The target is a DUF6626 family protein from Pseudomonadota, possibly a single domain of it. Its site spans several helices and their connecting loops, with both hydrophobic and charged side chains.

Target sequence: MNNQTALNEIYNTLSNIGVVDTKREFYIDWLNRSEGYVRYLKHNNKQPSTDALAICSSKLKHYSKLLQQKKTTKMIELASVFTTYSTKLDLMICDNSTSKWMKQMNERTERTERIERIERIERTVH

Starting design, a 90-residue minibinder: EESEEEILERFRDRFVRFYEREAEEAAEEAGEEGEEEVRRRLRRRRRYVLAALQSPEFRRAISSGPSFLELSFQFMILLDEFEEEEEEEE

All structures and binding changes here are computed, with no measurement to confirm them. The binder initially meets the target through helices 1 and 4. Each round mutates the parent sequence, the best binder so far, and is compared with it.

## Round 1

Histidine in place of Arg14, with tyrosine in place of Phe15, is predicted to be damaging. In binder helix 1, His14 keeps a backbone hydrogen bond to target Gly18 but loses the one to Val19 and the salt bridge to Glu25. Tyr15 only grazes Gly18. Shorter, mostly neutral histidine may suit this acidic patch poorly.

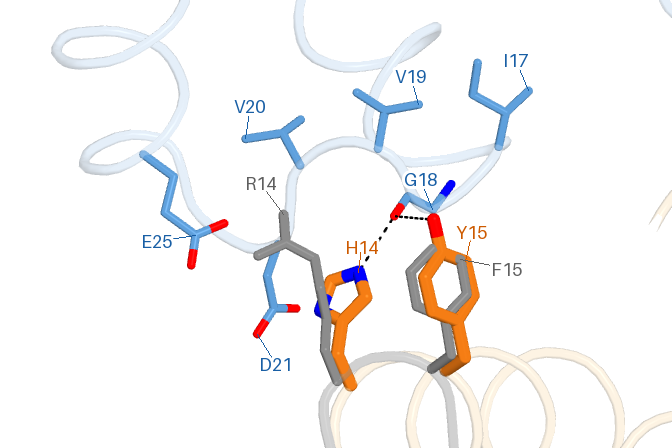
Binder His14 and Tyr15 near target Gly18, Asp21 and Glu25, with old side chains gray, new ones orange and target residues blue. In every panel, a dashed line is a polar contact in that particular model; the text goes by what most predictions agree on, which may be fewer bonds.

## Round 2

Methionine in place of both Glu70 and Ile77, in helix 4, comes out far behind in the prediction. Glu70 hydrogen-bonds to target His62 and Tyr63, a role methionine fills poorly, while Ile77 rests against target Leu67 and Lys70. The variant has no reliable placement, so its contacts are unknown.

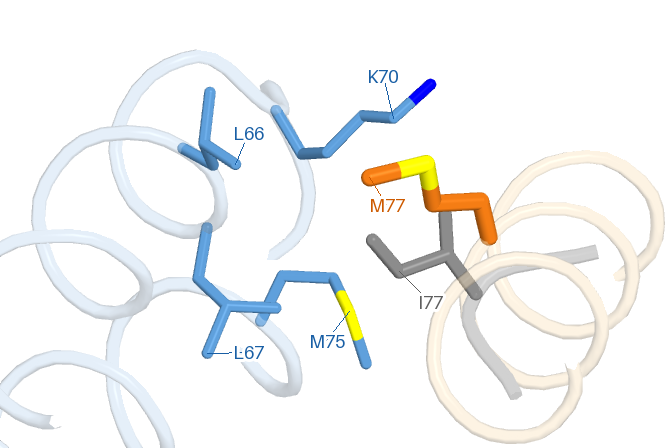
Binder Met77 with target Leu66, Leu67, Lys70 and Met75.

## Round 3

Tyrosine in place of Leu69 and proline in place of Phe73 are predicted to diminish binding sharply. Both original residues cover target Trp30 and Tyr63. No trustworthy complex emerges, perhaps because proline removes a large hydrophobic group and distorts helix 4.

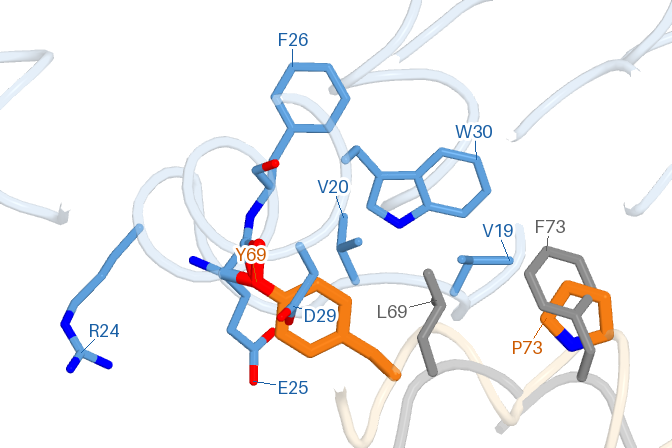
Binder Tyr69 and Pro73 with target Val19, Asp29 and Trp30.

## Round 4

Asparagine in place of Leu69, with valine in place of Phe73, comes out behind in the prediction. Asn69 trades target Tyr63 for Asp29, while Val73 reaches Leu67 but loses Val19, Trp30 and Phe82. Thinner hydrophobic cover probably outweighs a new salt bridge from binder Glu81 to target Lys70.

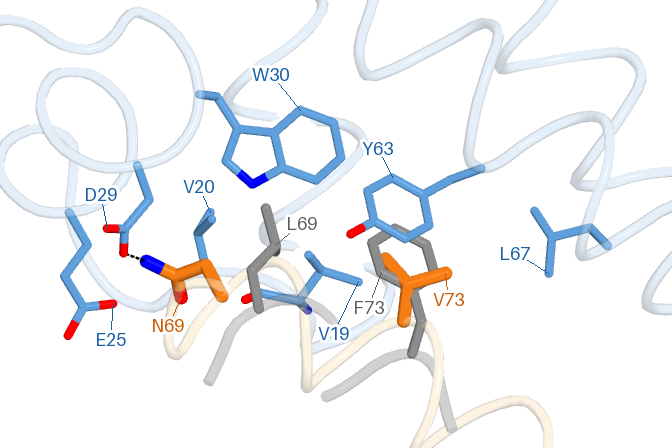
Binder Asn69 and Val73 with target Asp29, Trp30, Tyr63 and Leu67.

## Round 5

Phenylalanine in place of Leu69 and tyrosine in place of Ile77 are predicted to be very damaging. Rings replace aliphatic groups lying against target Trp30, Tyr63, Leu67 and Lys70. Crowding is possible, but the binding geometry is too uncertain to tell.

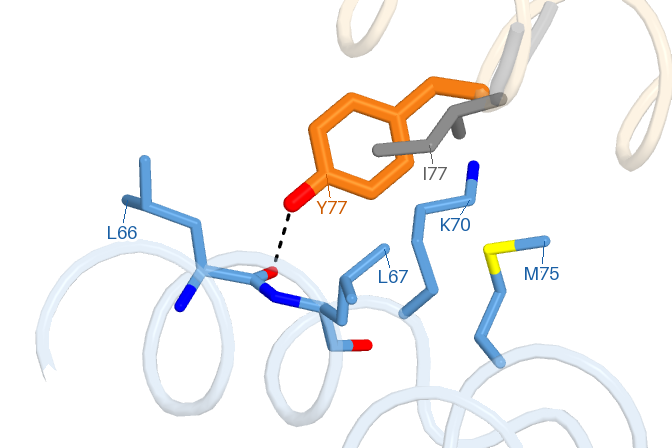
Binder Tyr77 with target Leu66, Leu67 and Lys70.

## Round 6

With histidine in place of Arg14, lysine in place of Arg17 and leucine in place of Glu70, predicted binding diminishes greatly. The parent's arginines pair with target Glu25 and Asp21, and Glu70 bonds to His62 and Tyr63. Disturbing these polar links together may explain why the variant finds no definite position.

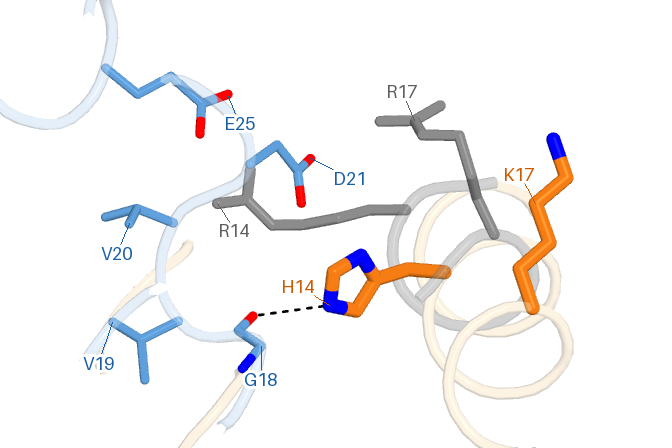
Binder His14 and Lys17 with target Gly18, Asp21 and Glu25.

## Round 7

Phenylalanine in place of Leu69, asparagine in place of Ser72 and leucine in place of Glu83 come out far behind in the prediction. The original residues respectively cover target Trp30 and Tyr63, touch Val19 and skim Lys74. Without a dependable model of the variant, the cause stays open.

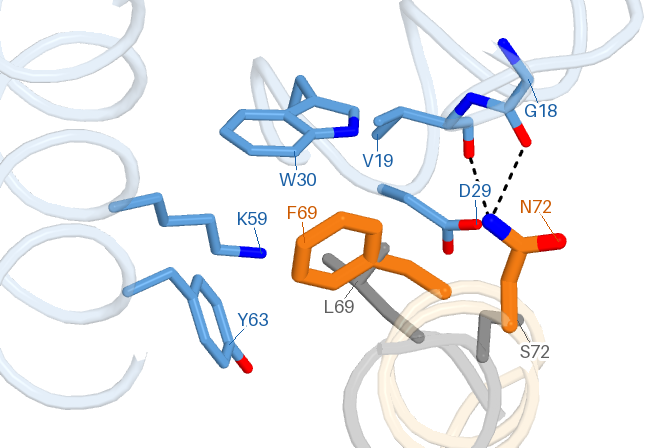
Binder Phe69 and Asn72 with target Val19, Trp30 and Tyr63.

## Round 8

Histidine in place of Phe15 and methionine in place of Glu70 are predicted to be strongly damaging. Phe15's packing on target Gly18 and Glu70's bonds to His62 and Tyr63 are both at stake, but the new arrangement is unresolved. The starting design remains the parent.

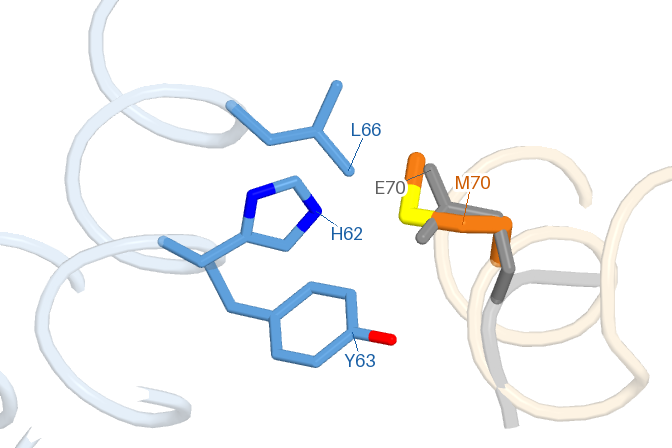
Binder Met70, overlaid on the earlier design's pose, with target His62, Tyr63 and Leu66.

## Round 9

Arginine in place of both Phe68 and Ser72 is predicted to boost binding, and both mutations carry forward. Phe68 has no lasting contact, whereas Arg68 forms a salt bridge with target Asp29. Ser72 only touches target Val19; Arg72 also packs against Val20, pairs with Asp21 and hydrogen-bonds to the Gly18 and Val19 backbone.

Binder Arg14 gives up those backbone bonds and gains a salt bridge to target Asp21, while binder Phe15 leaves Gly18. Long, positive side chains appear to suit this acidic region and its exposed loop backbone.

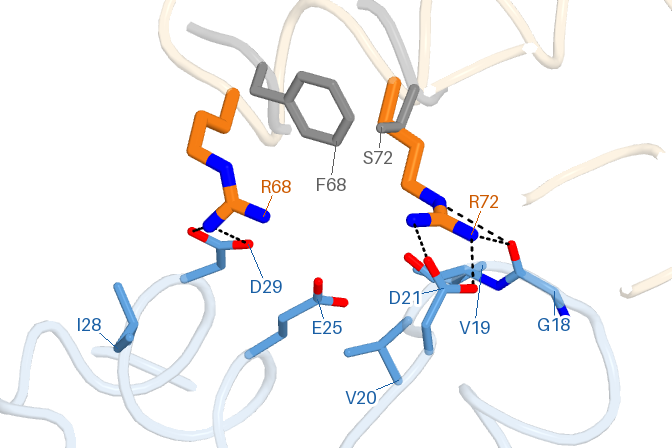
Binder Arg68 and Arg72 with target Gly18, Val19, Asp21 and Asp29.

## Round 10

Phenylalanine in place of Leu69, glutamine in place of Glu70 and glutamate in place of Asp80 fall far behind in the prediction. The parent uses these positions to contact target Trp30, Tyr63, Thr72 and Met75. Although the changes look conservative, no convincing complex results to explain the drop.

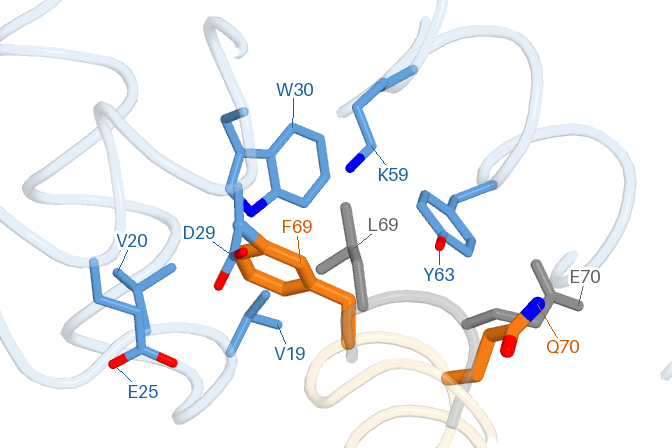
Binder Phe69 and Gln70 with target Trp30, Lys59 and Tyr63.

## Round 11

Threonine in place of Arg41 and tryptophan in place of Asp80 are predicted to be advantageous, and both enter the parent sequence. Position 41, in helix 2, has no steady target contact before or after. Asp80's hydrogen bond to target Thr72 gives way to Trp80 packing against Ile17, Val19, Leu67, Met75 and Leu78. Binder Glu84 also gains a bond to the target's Lys74 backbone. A large ring plausibly fits this hydrophobic pocket, though neither mutation is tested alone.

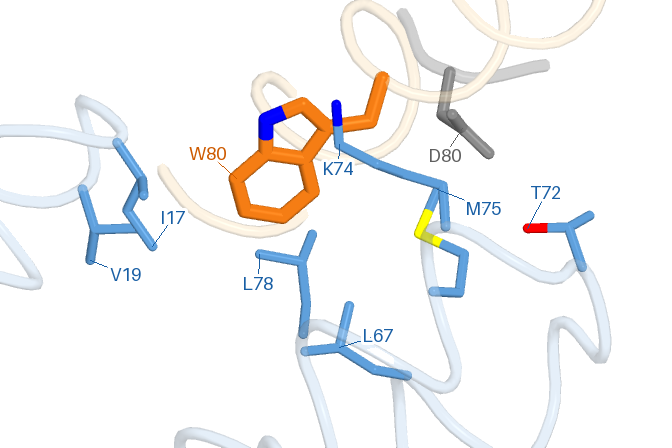
Binder Trp80 with target Ile17, Val19, Leu67, Met75 and Leu78.

## Round 12

Methionine in place of Leu69, glycine in place of Arg72 and arginine in place of Glu81 are predicted to diminish binding. Met69 adds target Lys59 to its contacts, but Gly72 loses arginine's whole network, including salt bridges to Asp21 and Glu25. Arg81 puts positive charge beside target Lys70. Lost attraction and new repulsion could both contribute.

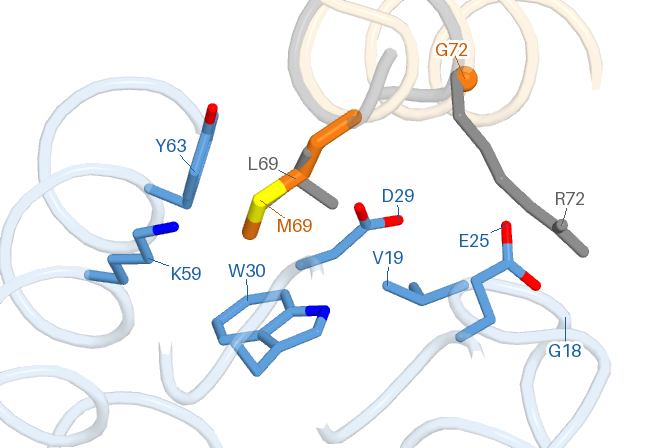
Binder Met69 and Gly72 with target Val19, Glu25, Trp30 and Lys59.

## Round 13

Glutamate in place of Phe18, valine in place of Arg72 and threonine in place of Glu84 are predicted to be severely damaging. The parent residues engage target Asn16 to Gly18, the Gly18 to Asp21 loop, and Thr72 and Lys74, respectively. The variant cannot be placed reliably; adding negative charge and removing positive charge near an acidic surface may be responsible.

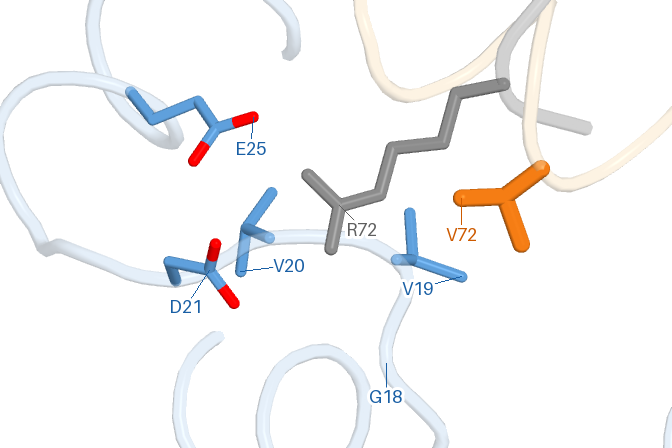
Binder Val72 with target Gly18, Val19, Asp21 and Glu25.

## Round 14

Asparagine in place of Glu70, with glutamate in place of Phe73, comes out far behind in the prediction. Glu70 bonds to target Tyr63, and Phe73 nestles among Val19, Trp30, Tyr63, Leu67 and Phe82. The new geometry is uncertain, but burying a charge there would probably be costly.

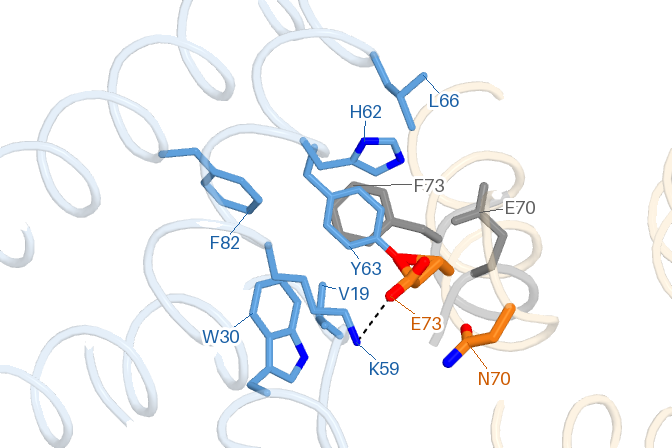
Binder Asn70 and Glu73 with target Val19, Trp30, Tyr63 and Phe82.

## Round 15

Tyrosine in place of both Arg68 and Glu70, with isoleucine in place of Leu69, is predicted to diminish binding greatly. The tyrosines make only glancing contacts, losing the salt bridge to target Asp29 and the hydrogen bond to Tyr63. Ile69 keeps Trp30 and Tyr63 but loses Asp29, and binder Trp80 slips off target Val19. The rings seem poor substitutes for those polar links.

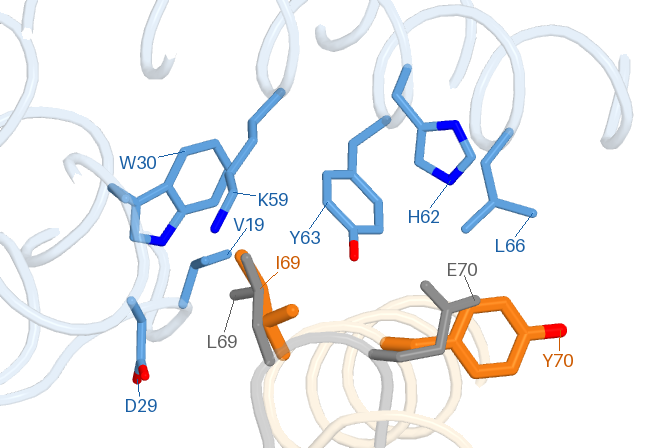
Binder Ile69 and Tyr70 with target Trp30, Tyr63 and Leu66.

## Round 16

Methionine in place of Phe73, leucine in place of Met76 and phenylalanine in place of Ile77 come out ahead in the prediction, and all carry forward. Met73 keeps target Val19, Tyr63 and Phe82 but loses Trp30 and Leu67. Leu76 adds Val19 to Gly18, and Phe77 keeps Leu66 and Leu67 while leaving Lys70. Binder Leu69 gains target Lys59. The contacts alone do not explain the gain; the three hydrophobic groups may fit better together.

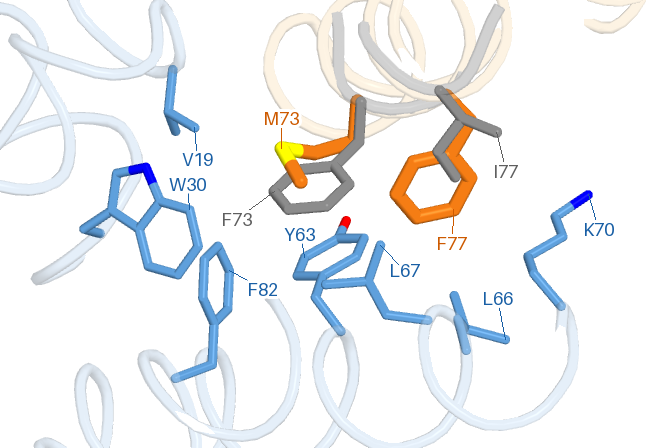
Binder Met73 and Phe77 with target Val19, Tyr63, Leu66, Leu67 and Phe82.

## Round 17

Alanine in place of Phe18, phenylalanine in place of Tyr19 and valine in place of Glu84 are predicted to be highly damaging. Ala18 loses the ring's packing on target Asn16, Ile17 and Gly18, while binder position 19 stays out of steady contact. Val84 still touches target Thr72 and Lys74 but cannot hydrogen-bond to the Thr73 and Lys74 backbone. Either loss could matter.

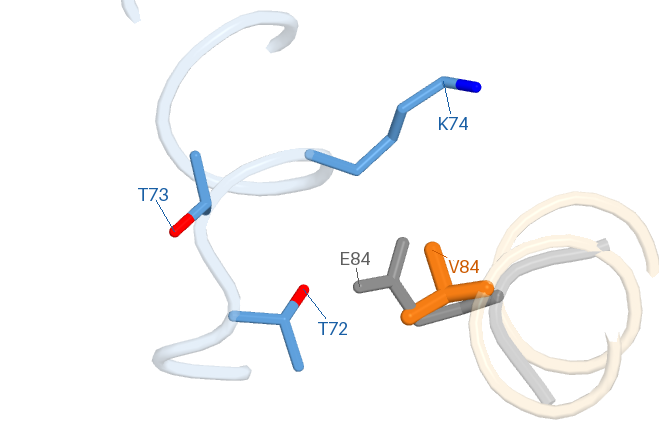
Binder Val84 with target Thr72, Thr73 and Lys74.

## Round 18

Isoleucine in place of Phe18 and methionine in place of Leu76 come out behind in the prediction. Ile18 leaves target Asn16 to Gly18 and merely brushes Asp21. Met76 keeps Gly18 but loses Val19, and binder Arg72 loses target Val20. Looser packing around this loop is a likely cause.

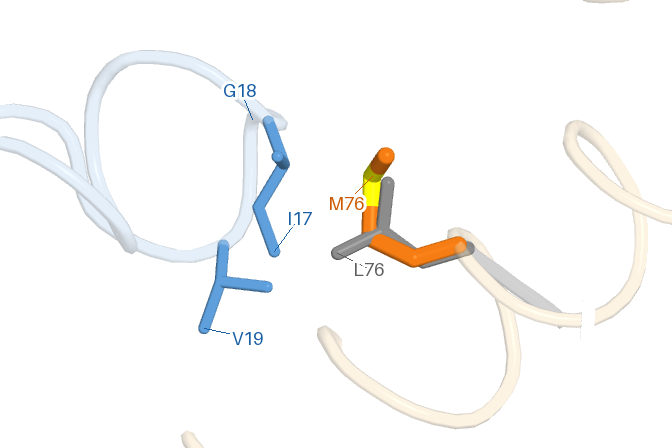
Binder Met76 with target Ile17, Gly18 and Val19.

## What the predictions favor

The best design comes from round 16 and includes the mutations of rounds 9 and 11. It is far ahead of the start in the prediction, with a confidently modelled interface.

Final sequence: EESEEEILERFRDRFVRFYEREAEEAAEEAGEEGEEEVRRTLRRRRRYVLAALQSPEFRRAISSGPSRLELRMQFLFLLWEFEEEEEEEE

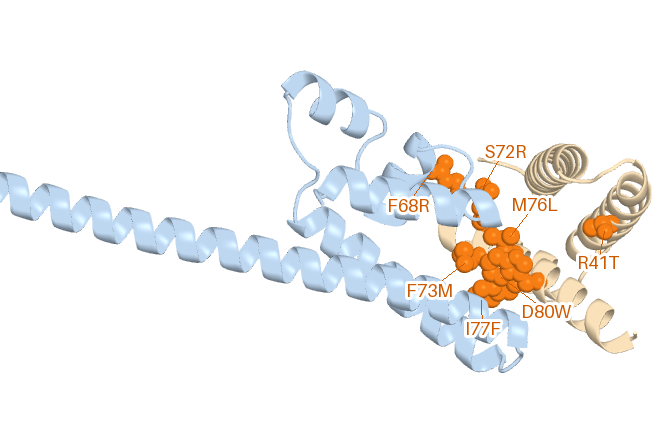
The final complex, with the target pale blue, the binder pale orange and side chains that differ from the start as orange spheres.

The predictions favor a hydrophobic face on binder helix 4: Leu69 and Met73 around target Tyr63, Leu76 against Gly18 and Val19, Phe77 on Leu66 and Leu67, and Trp80 in the pocket lined by Ile17, Met75 and Leu78. Binder Phe18 adds a ring over target Asn16 to Gly18.

Around that core, they favor binder arginines at 14, 68 and 72 facing target Asp21, Glu25 and Asp29, with Arg72 also bonding to the loop backbone. Binder Glu81 and Glu84 meet target Lys70 and the backbone of Thr73 and Lys74.

They disfavor small or charged residues at binder positions 18 and 73, proline at 73, loss of Arg72 and positive charge at 81. Every variant replacing Leu69 or Glu70 falls behind, although Glu70 is not among the final modelled contacts. Since mutations always come in groups, these single-position preferences remain inferences.